Student: What surface of the target does this nanobody cover? The target is ribosome modulation factor from Pseudomonadaceae: MTHSEKDQHWSLESLTKAYQQGYMAGLAGHSSQTQPFDASVPAAAWEAGWVDGEGQRRLSEEKLNRTPAADNPSANRKRA

The starting nanobody is: QVQLVESGGGSVQAGGSLRLSCAASGSTDNILATGWYRQAPGKQRELVAAIFRIGGKYYADFVKGRFTISRDNAKNTVYLQMNSLKPEDTAVYYCKALLRDERNGDKTYSYWGQGTQVTVSS

Backbone model:
Amino acid sequence: MTHSEKDQHWSLESLTKAYQQGYMAGLAGHSSQTQPFDASVPAAAWEAGWVDGEGQRRLSEEKLNRTPAADNPSANRKRA
Amino acid sequence: QVQLVESGGGSVQAGGSLRLSCAASGSTDNILATGWYRQAPGKQRELVAAIFRIGGKYYADFVKGRFTISRDNAKNTVYLQMNSLKPEDTAVYYCKALLRDERNGDKTYSYWGQGTQVTVSS
């Protein structure tokens, strides 16, 4: 699938979509080299998202590796 | 529902600085991104800078390190610090917030501020 993105306008919506795509890729553990954009602006938005998603993936893995439930509020629905 | 109020515009000599503020009120937890656009007379409105919810930032090439976008979460305010201003920066500057629809997370919508005039004279 080919994108015609060489001279795309850069709207907040399009950059937010690129950011969100990167976030999902980083969260899923995909390589940052799967970045799909030819143009530098949406590529940069995607990469910023990827960094944030990869960071969230690491935090989620740390949370799953903990034995105490202190940092797992979803498991404590009725404890308050 | 979010309301955006810009401030900080005005007239300045070339080489000067201005700081624009975009204060958001209402249901601000759903804001995915906030951006500054500008529109000069006879030109299309163009994105200048954006800050994404988690912290990523974007800057248009024409600002070339002269502008800085930032956010104060305690005040729900996004700033655009504009340094080394040029006459070409003369425009109405608009804040835009992009939000996720609370009822359907696959949809987004946006709000614009009213705009603030920046005039840079030689």

Tutor: It covers a largely helical face, running from the target's Trp10 to Tyr23 and taking in Val41 and Asp52. Numbering is sequential along each chain, with no antibody scheme. All the structures and binding effects we discuss come from computer prediction, not from experiments.

Student: Take the first trial. Could phenylalanine in place of the binder's Leu32, with leucine in place of Ala33, give a tighter hold?

Tutor: No, a looser hold is predicted. In CDR1, Leu32 rests against the target's Thr16 and Ala33 against its Leu12. The variant has no reliable bound position, perhaps because the larger side chains crowd the helix. The start remains the working design.

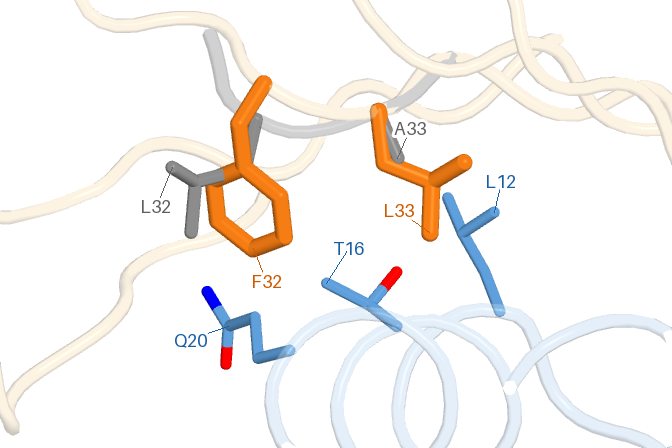
Phe32 and Leu33 near the target's Leu12, Thr16 and Gln20, with old side chains gray, new ones orange and target residues blue. Here and below, any dashes link polar atoms that lie close in one sampled model; a bond that most other predictions lack is treated as absent in the text.

Student: Would ordering alanine in place of Gly35 and tyrosine in place of Gly56 give me a better binder?

Tutor: No, the prediction is an equivalent binder. Both glycines only graze the target. Ala35 now packs against its Leu12, and Tyr56, in CDR2, against its Ala44, Ala45 and Ala48. The binder shifts, gaining a salt bridge from Arg53 to the target's Asp52 but losing Tyr37's hydrogen bond to the target's Leu12 backbone and the packing of Leu32 and Ala33. Gains and losses seem to cancel, and neither substitution is kept.

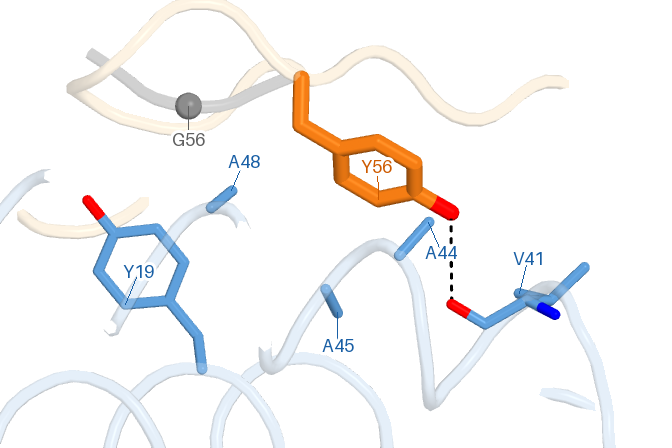
Tyrosine at binder position 56, with the target's Tyr19, Ala44, Ala45 and Ala48.

Student: True or false: tryptophan in place of Tyr58 and asparagine in place of Ser110 would cost some binding.

Tutor: False; predicted binding is retained. Tryptophan covers the target's Leu15 and Val41 as tyrosine does, and position 110, in CDR3, still just brushes its Glu13. The binder's Gly56 gains a backbone hydrogen bond to the target's Asp52, while Leu32 loses its contact. The bigger ring appears to add little, and the working design stays.

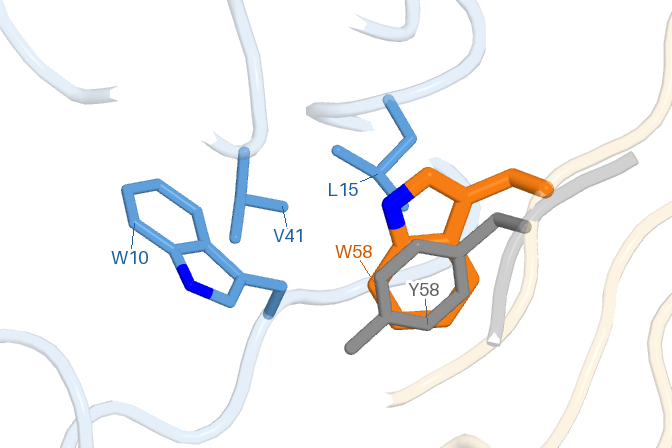
Tryptophan at binder position 58, beside the target's Trp10, Leu15 and Val41.

Student: Does isoleucine in place of Phe52, with aspartate in place of Ser110, reduce affinity?

Tutor: Yes, it reduces predicted affinity. The binder's Phe52, in CDR2, lies across the target's Leu15, Thr16 and Tyr19, and the variant finds no convincing placement. Isoleucine may cover that patch poorly, or aspartate may repel the target's Glu13. Both are dropped.

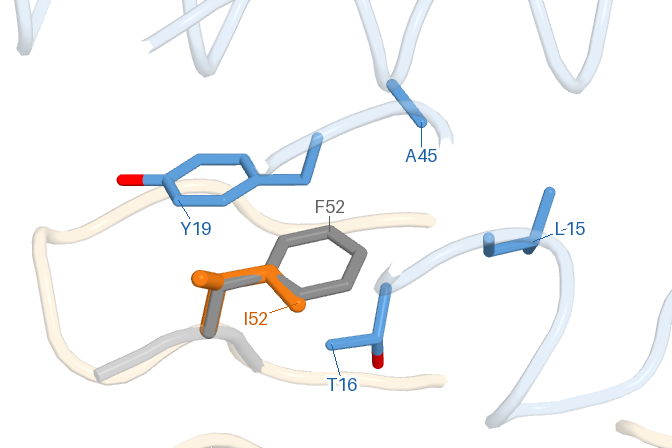
Isoleucine at binder position 52, near the target's Leu15, Thr16 and Tyr19.

Student: Could tyrosine in place of Lys96 and histidine in place of Leu98 tighten the hold?

Tutor: No, the modelled hold is far looser. Both of these CDR3 residues pack on the target's Leu12. Lys96 also forms a salt bridge with its Glu13, and Leu98 touches Glu13 and Thr16. No dependable complex emerges, plausibly because the positive charge and a nonpolar contact go together. Neither is kept.

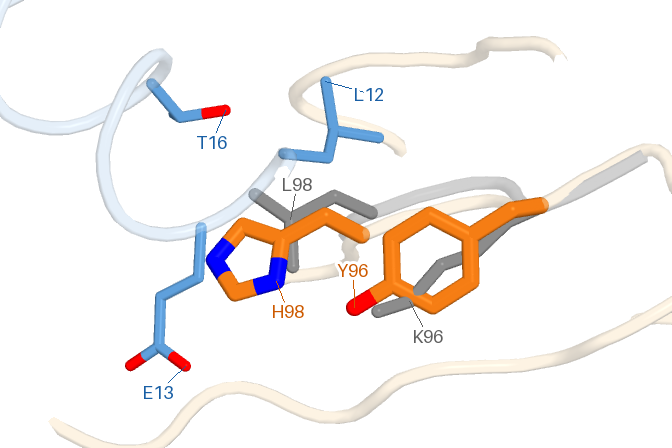
Tyr96 and His98 of the binder, facing the target's Leu12, Glu13 and Thr16.

Student: Would I get a better binder by ordering asparagine in place of Phe52 and leucine in place of Ile54?

Tutor: No, a worse one is expected, and it is set aside. Ile54 sits against the target's Tyr23 and Asp52, next to the patch under Phe52. With the variant's position uncertain, I can only infer a cause: leucine is a mild change, whereas small, polar asparagine is a poor stand-in for a ring.

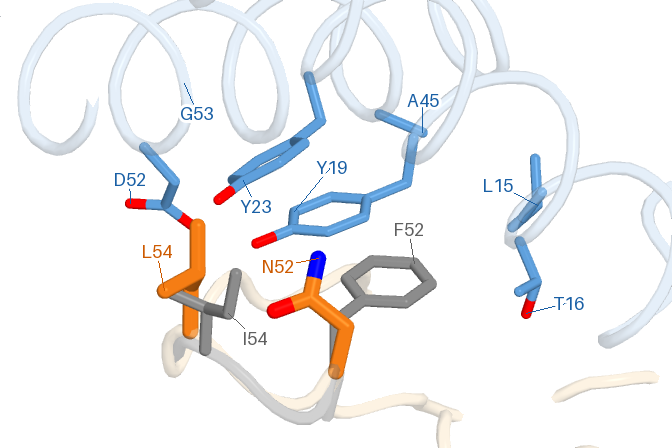
Asn52 and Leu54 of the binder, with the target's Leu15, Tyr19, Tyr23 and Asp52.

Student: True or false: phenylalanine in place of Ile54 and glycine in place of Ser110 would sacrifice some binding.

Tutor: False; it gains binding in the prediction. Phe54 meets the same target residues as isoleucine, Tyr23 and Asp52, and its flat ring may fit the tyrosine better. Gly110 gives up serine's faint touch on the target's Glu13. Gly56 gains its hydrogen bond and Leu32 loses its contact, but that also happens in the third trial without benefit. Neither substitution can take sole credit, and both enter the working design.

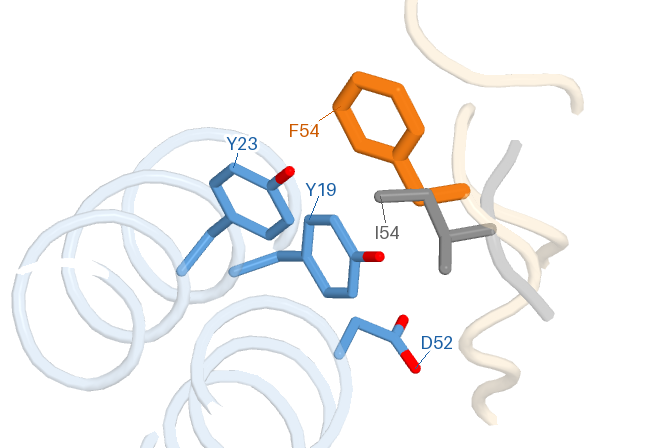
Phenylalanine at binder position 54, beside the target's Tyr19, Tyr23 and Asp52.

Student: From that design, does lysine in place of Thr34, with valine in place of Gly35, lower affinity?

Tutor: Yes, computed affinity falls sharply. Both original CDR1 residues only skim the target's Leu12, and the variant has no clear docking position. Such slight contacts don't explain the loss, though branched valine may need more room than the alanine tolerated earlier. Both are discarded.

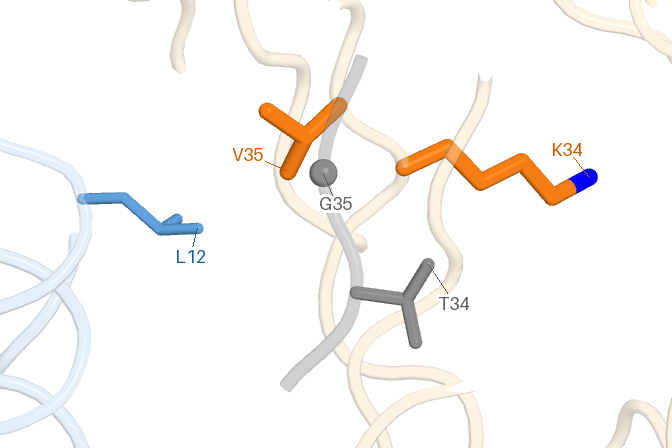
Lys34 and Val35 of the binder, near the target's Leu12.

Student: Could isoleucine in place of Ala33 and asparagine in place of Phe54 give a firmer grip?

Tutor: No, a much weaker grip is predicted, without a trustworthy pose. In the working design, Ala33 nestles against the target's Leu12 and Thr16. Isoleucine could overfill that space, while asparagine removes the ring beside the target's Tyr23. We carry neither forward.

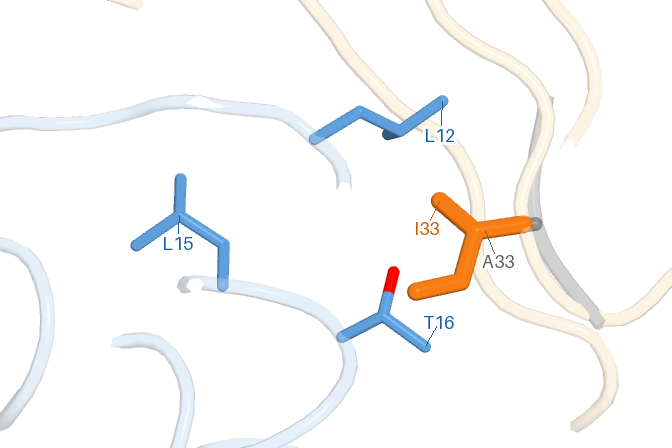
Isoleucine at binder position 33, with the target's Leu12, Leu15 and Thr16.

Student: Would ordering tyrosine in place of Ala33 and serine in place of Phe52 improve on what I have?

Tutor: No, expect a far worse binder. The pair adds a ring by the target's Leu12 and removes one from its Leu15 and Tyr19, and no credible complex results. Bulk apparently can't just be moved between these positions. The working design stands.

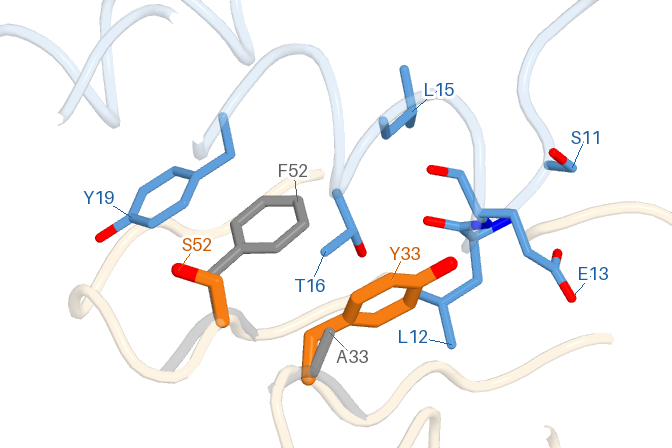
Tyr33 and Ser52 of the binder, along the target's Leu12, Leu15, Thr16 and Tyr19.

Student: True or false: alanine in place of Gly55 and aspartate in place of Leu98 would cost binding.

Tutor: True, binding is lost in the model. Ala55, like glycine, hardly reaches the target's Tyr19 and Asp52. Asp98 keeps contact with its Leu12 and hydrogen-bonds to its Glu13 backbone, but no longer packs on Glu13 or Thr16. Although Leu32 regains contact, Lys96 loses its salt bridge. A negative charge so near the target's glutamate probably disturbs that pairing. Neither is adopted.

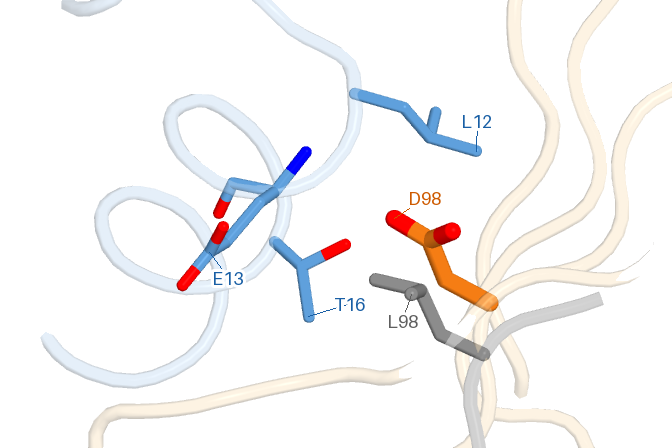
Aspartate at binder position 98, beside the target's Leu12, Glu13 and Thr16.

Student: Does isoleucine in place of Gly35, with histidine in place of Phe54, reduce affinity?

Tutor: Yes, predicted affinity drops steeply, and the binder can't be placed with confidence. Histidine offers the target's Tyr23 a smaller, more polar ring, while isoleucine brings branched bulk near its Leu12. Either could be responsible, and both are left behind.

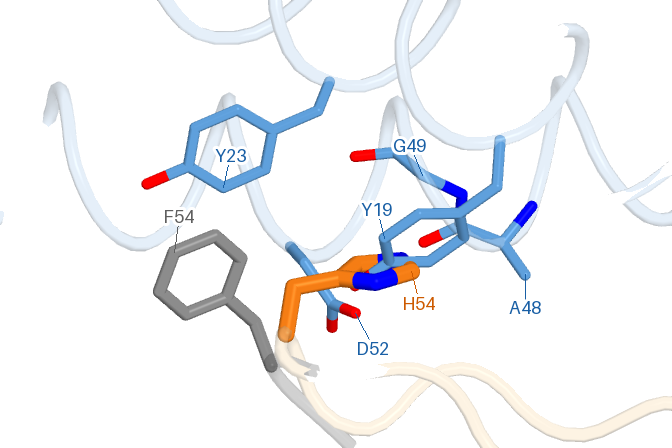
Histidine at binder position 54, near the target's Tyr19, Tyr23 and Asp52.

Student: Could asparagine in place of Ala33 and serine in place of Phe52 make the hold tighter?

Tutor: No, the computed hold is much looser, with no settled pose. Two nonpolar groups facing the target's Leu12 and Leu15 become polar, and burying polar groups without partners is usually costly. Nothing carries over.

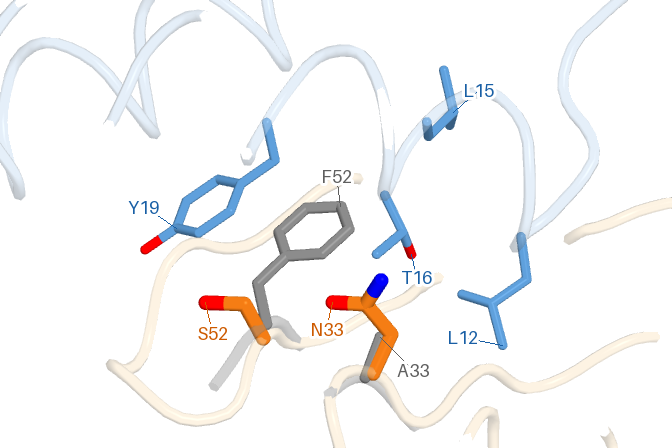
Asn33 and Ser52 of the binder, with the target's Leu12, Leu15, Thr16 and Tyr19.

Student: Would ordering arginine in place of both Phe52 and Leu98 get me a better binder?

Tutor: No, a much worse one is predicted. The target's Glu13 and Asp52 might seem to welcome arginine, but the replaced residues cover its Leu12, Leu15 and Tyr19. No reliable arrangement appears, which suggests that charge can't replace this packing. We keep the working design.

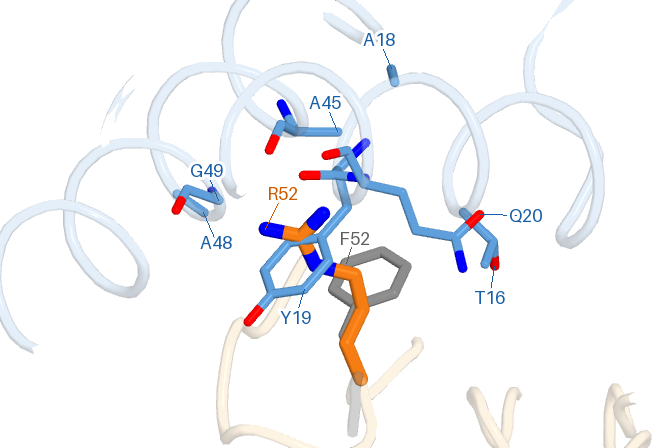
Arginine at binder position 52, among the target's Thr16, Tyr19, Ala45 and Ala48.

Student: True or false: isoleucine in place of Gly35 and proline in place of Tyr58 would lose some binding.

Tutor: True, a great deal of predicted binding goes, and the pose is unresolved. Proline removes the ring on the target's Leu15 and Val41 and may distort the binder's backbone. But isoleucine at 35 also features in an earlier large loss, so the blame is unclear. Both are dropped.

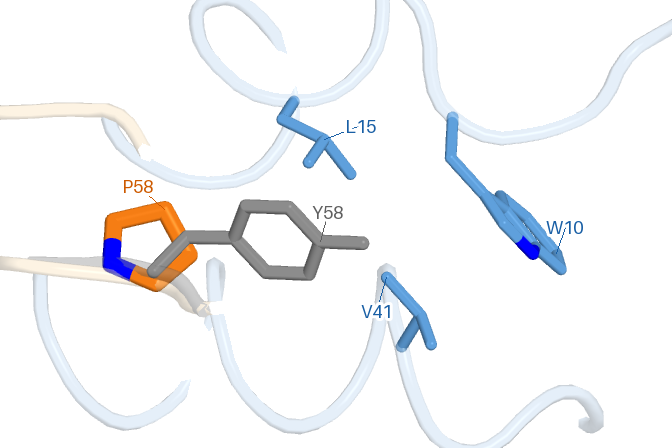
Proline at binder position 58, near the target's Trp10, Leu15 and Val41.

Student: Does histidine in place of Ala33, with alanine in place of Gly35, weaken affinity?

Tutor: Yes, modelled affinity is far lower, with no firm placement. Ala35 is tolerated in the second trial, albeit with a different partner, so suspicion falls on histidine crowding the target's Leu12 and Thr16. The working design is unchanged.

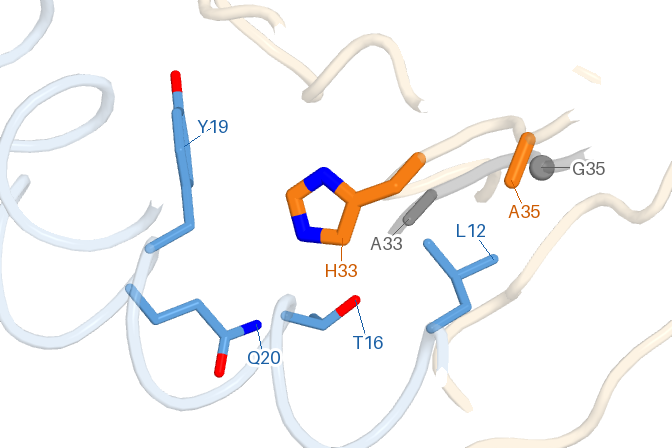
His33 and Ala35 of the binder, with the target's Leu12, Thr16 and Tyr19.

Student: Could valine in place of Phe52 and aspartate in place of Gly56 strengthen the hold?

Tutor: No, the predicted hold is far weaker and the binding position uncertain. Valine offers less surface to the target's Leu15 and Tyr19. Gly56 hydrogen-bonds through its backbone to the target's Asp52, so an aspartate there may bring like charges together. Neither stays.

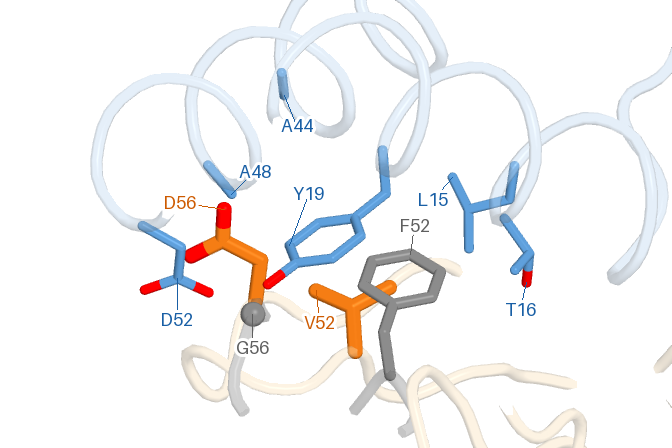
Val52 and Asp56 of the binder, near the target's Leu15, Tyr19, Ala48 and Asp52.

Student: Would ordering alanine in place of Tyr58 and phenylalanine in place of Leu99 give me a better binder?

Tutor: Yes, a far better binder is predicted. Ala58 gives up tyrosine's contacts with the target's Leu15 and Val41 and touches its Ala45. The binder's Phe52 now reaches Ala45 too, while in the framework Leu47 packs on the target's Trp10 and Asp61 hydrogen-bonds to its Ser40. Removing the ring may let the surfaces settle closer. Position 99, in CDR3, makes no lasting contact before or after, so contacts can't explain any part it plays. Both substitutions are kept.

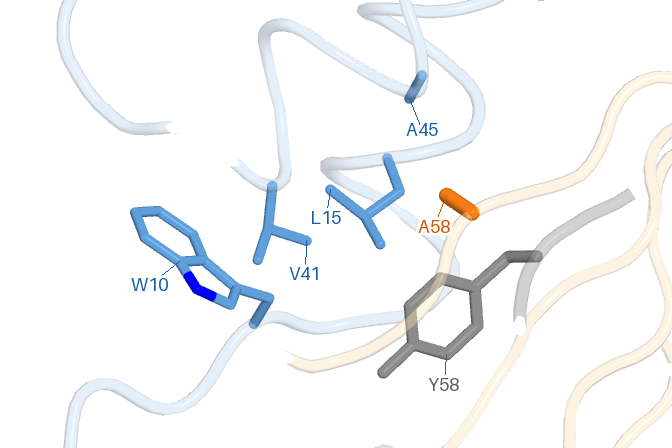
Alanine at binder position 58, with the target's Trp10, Leu15, Val41 and Ala45.

Student: Which design comes out best overall?

Tutor: This one, with Phe54, Ala58, Phe99 and Gly110. It is predicted to bind far better than the start, through a confidently modelled interface: QVQLVESGGGSVQAGGSLRLSCAASGSTDNILATGWYRQAPGKQRELVAAIFRFGGKAYADFVKGRFTISRDNAKNTVYLQMNSLKPEDTAVYYCKALFRDERNGDKTYGYWGQGTQVTVSS

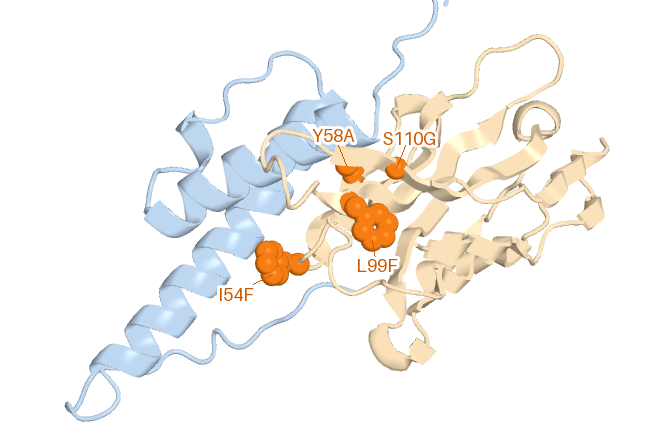
The whole final complex, with the target pale blue, the binder pale orange and side chains that differ from the start as orange spheres.

Student: So what does this target want from a binder?

Tutor: The predictions favor nonpolar cover along its helical face, edged with polar contacts. The binder's Ala33, Tyr37 and Leu98 surround the target's Leu12, with Tyr37 hydrogen-bonding to its backbone and Lys96 supplying a positive charge for its Glu13. Phenylalanines at binder positions 52 and 54 cover the target's Leu15, Tyr19 and Tyr23, and the binder's Leu47 lies on its Trp10. Alanine at 58 suits the target's Ala45, while the binder's Gly56 and Asp61 hydrogen-bond to its Asp52 and Ser40.

The predictions disfavor anything larger than alanine at binder positions 33 and 35, replacing Phe52, polar residues at 54 or 98, and negative charge near the target's Glu13 or Asp52. Since every substitution comes paired with another, these preferences remain inferences.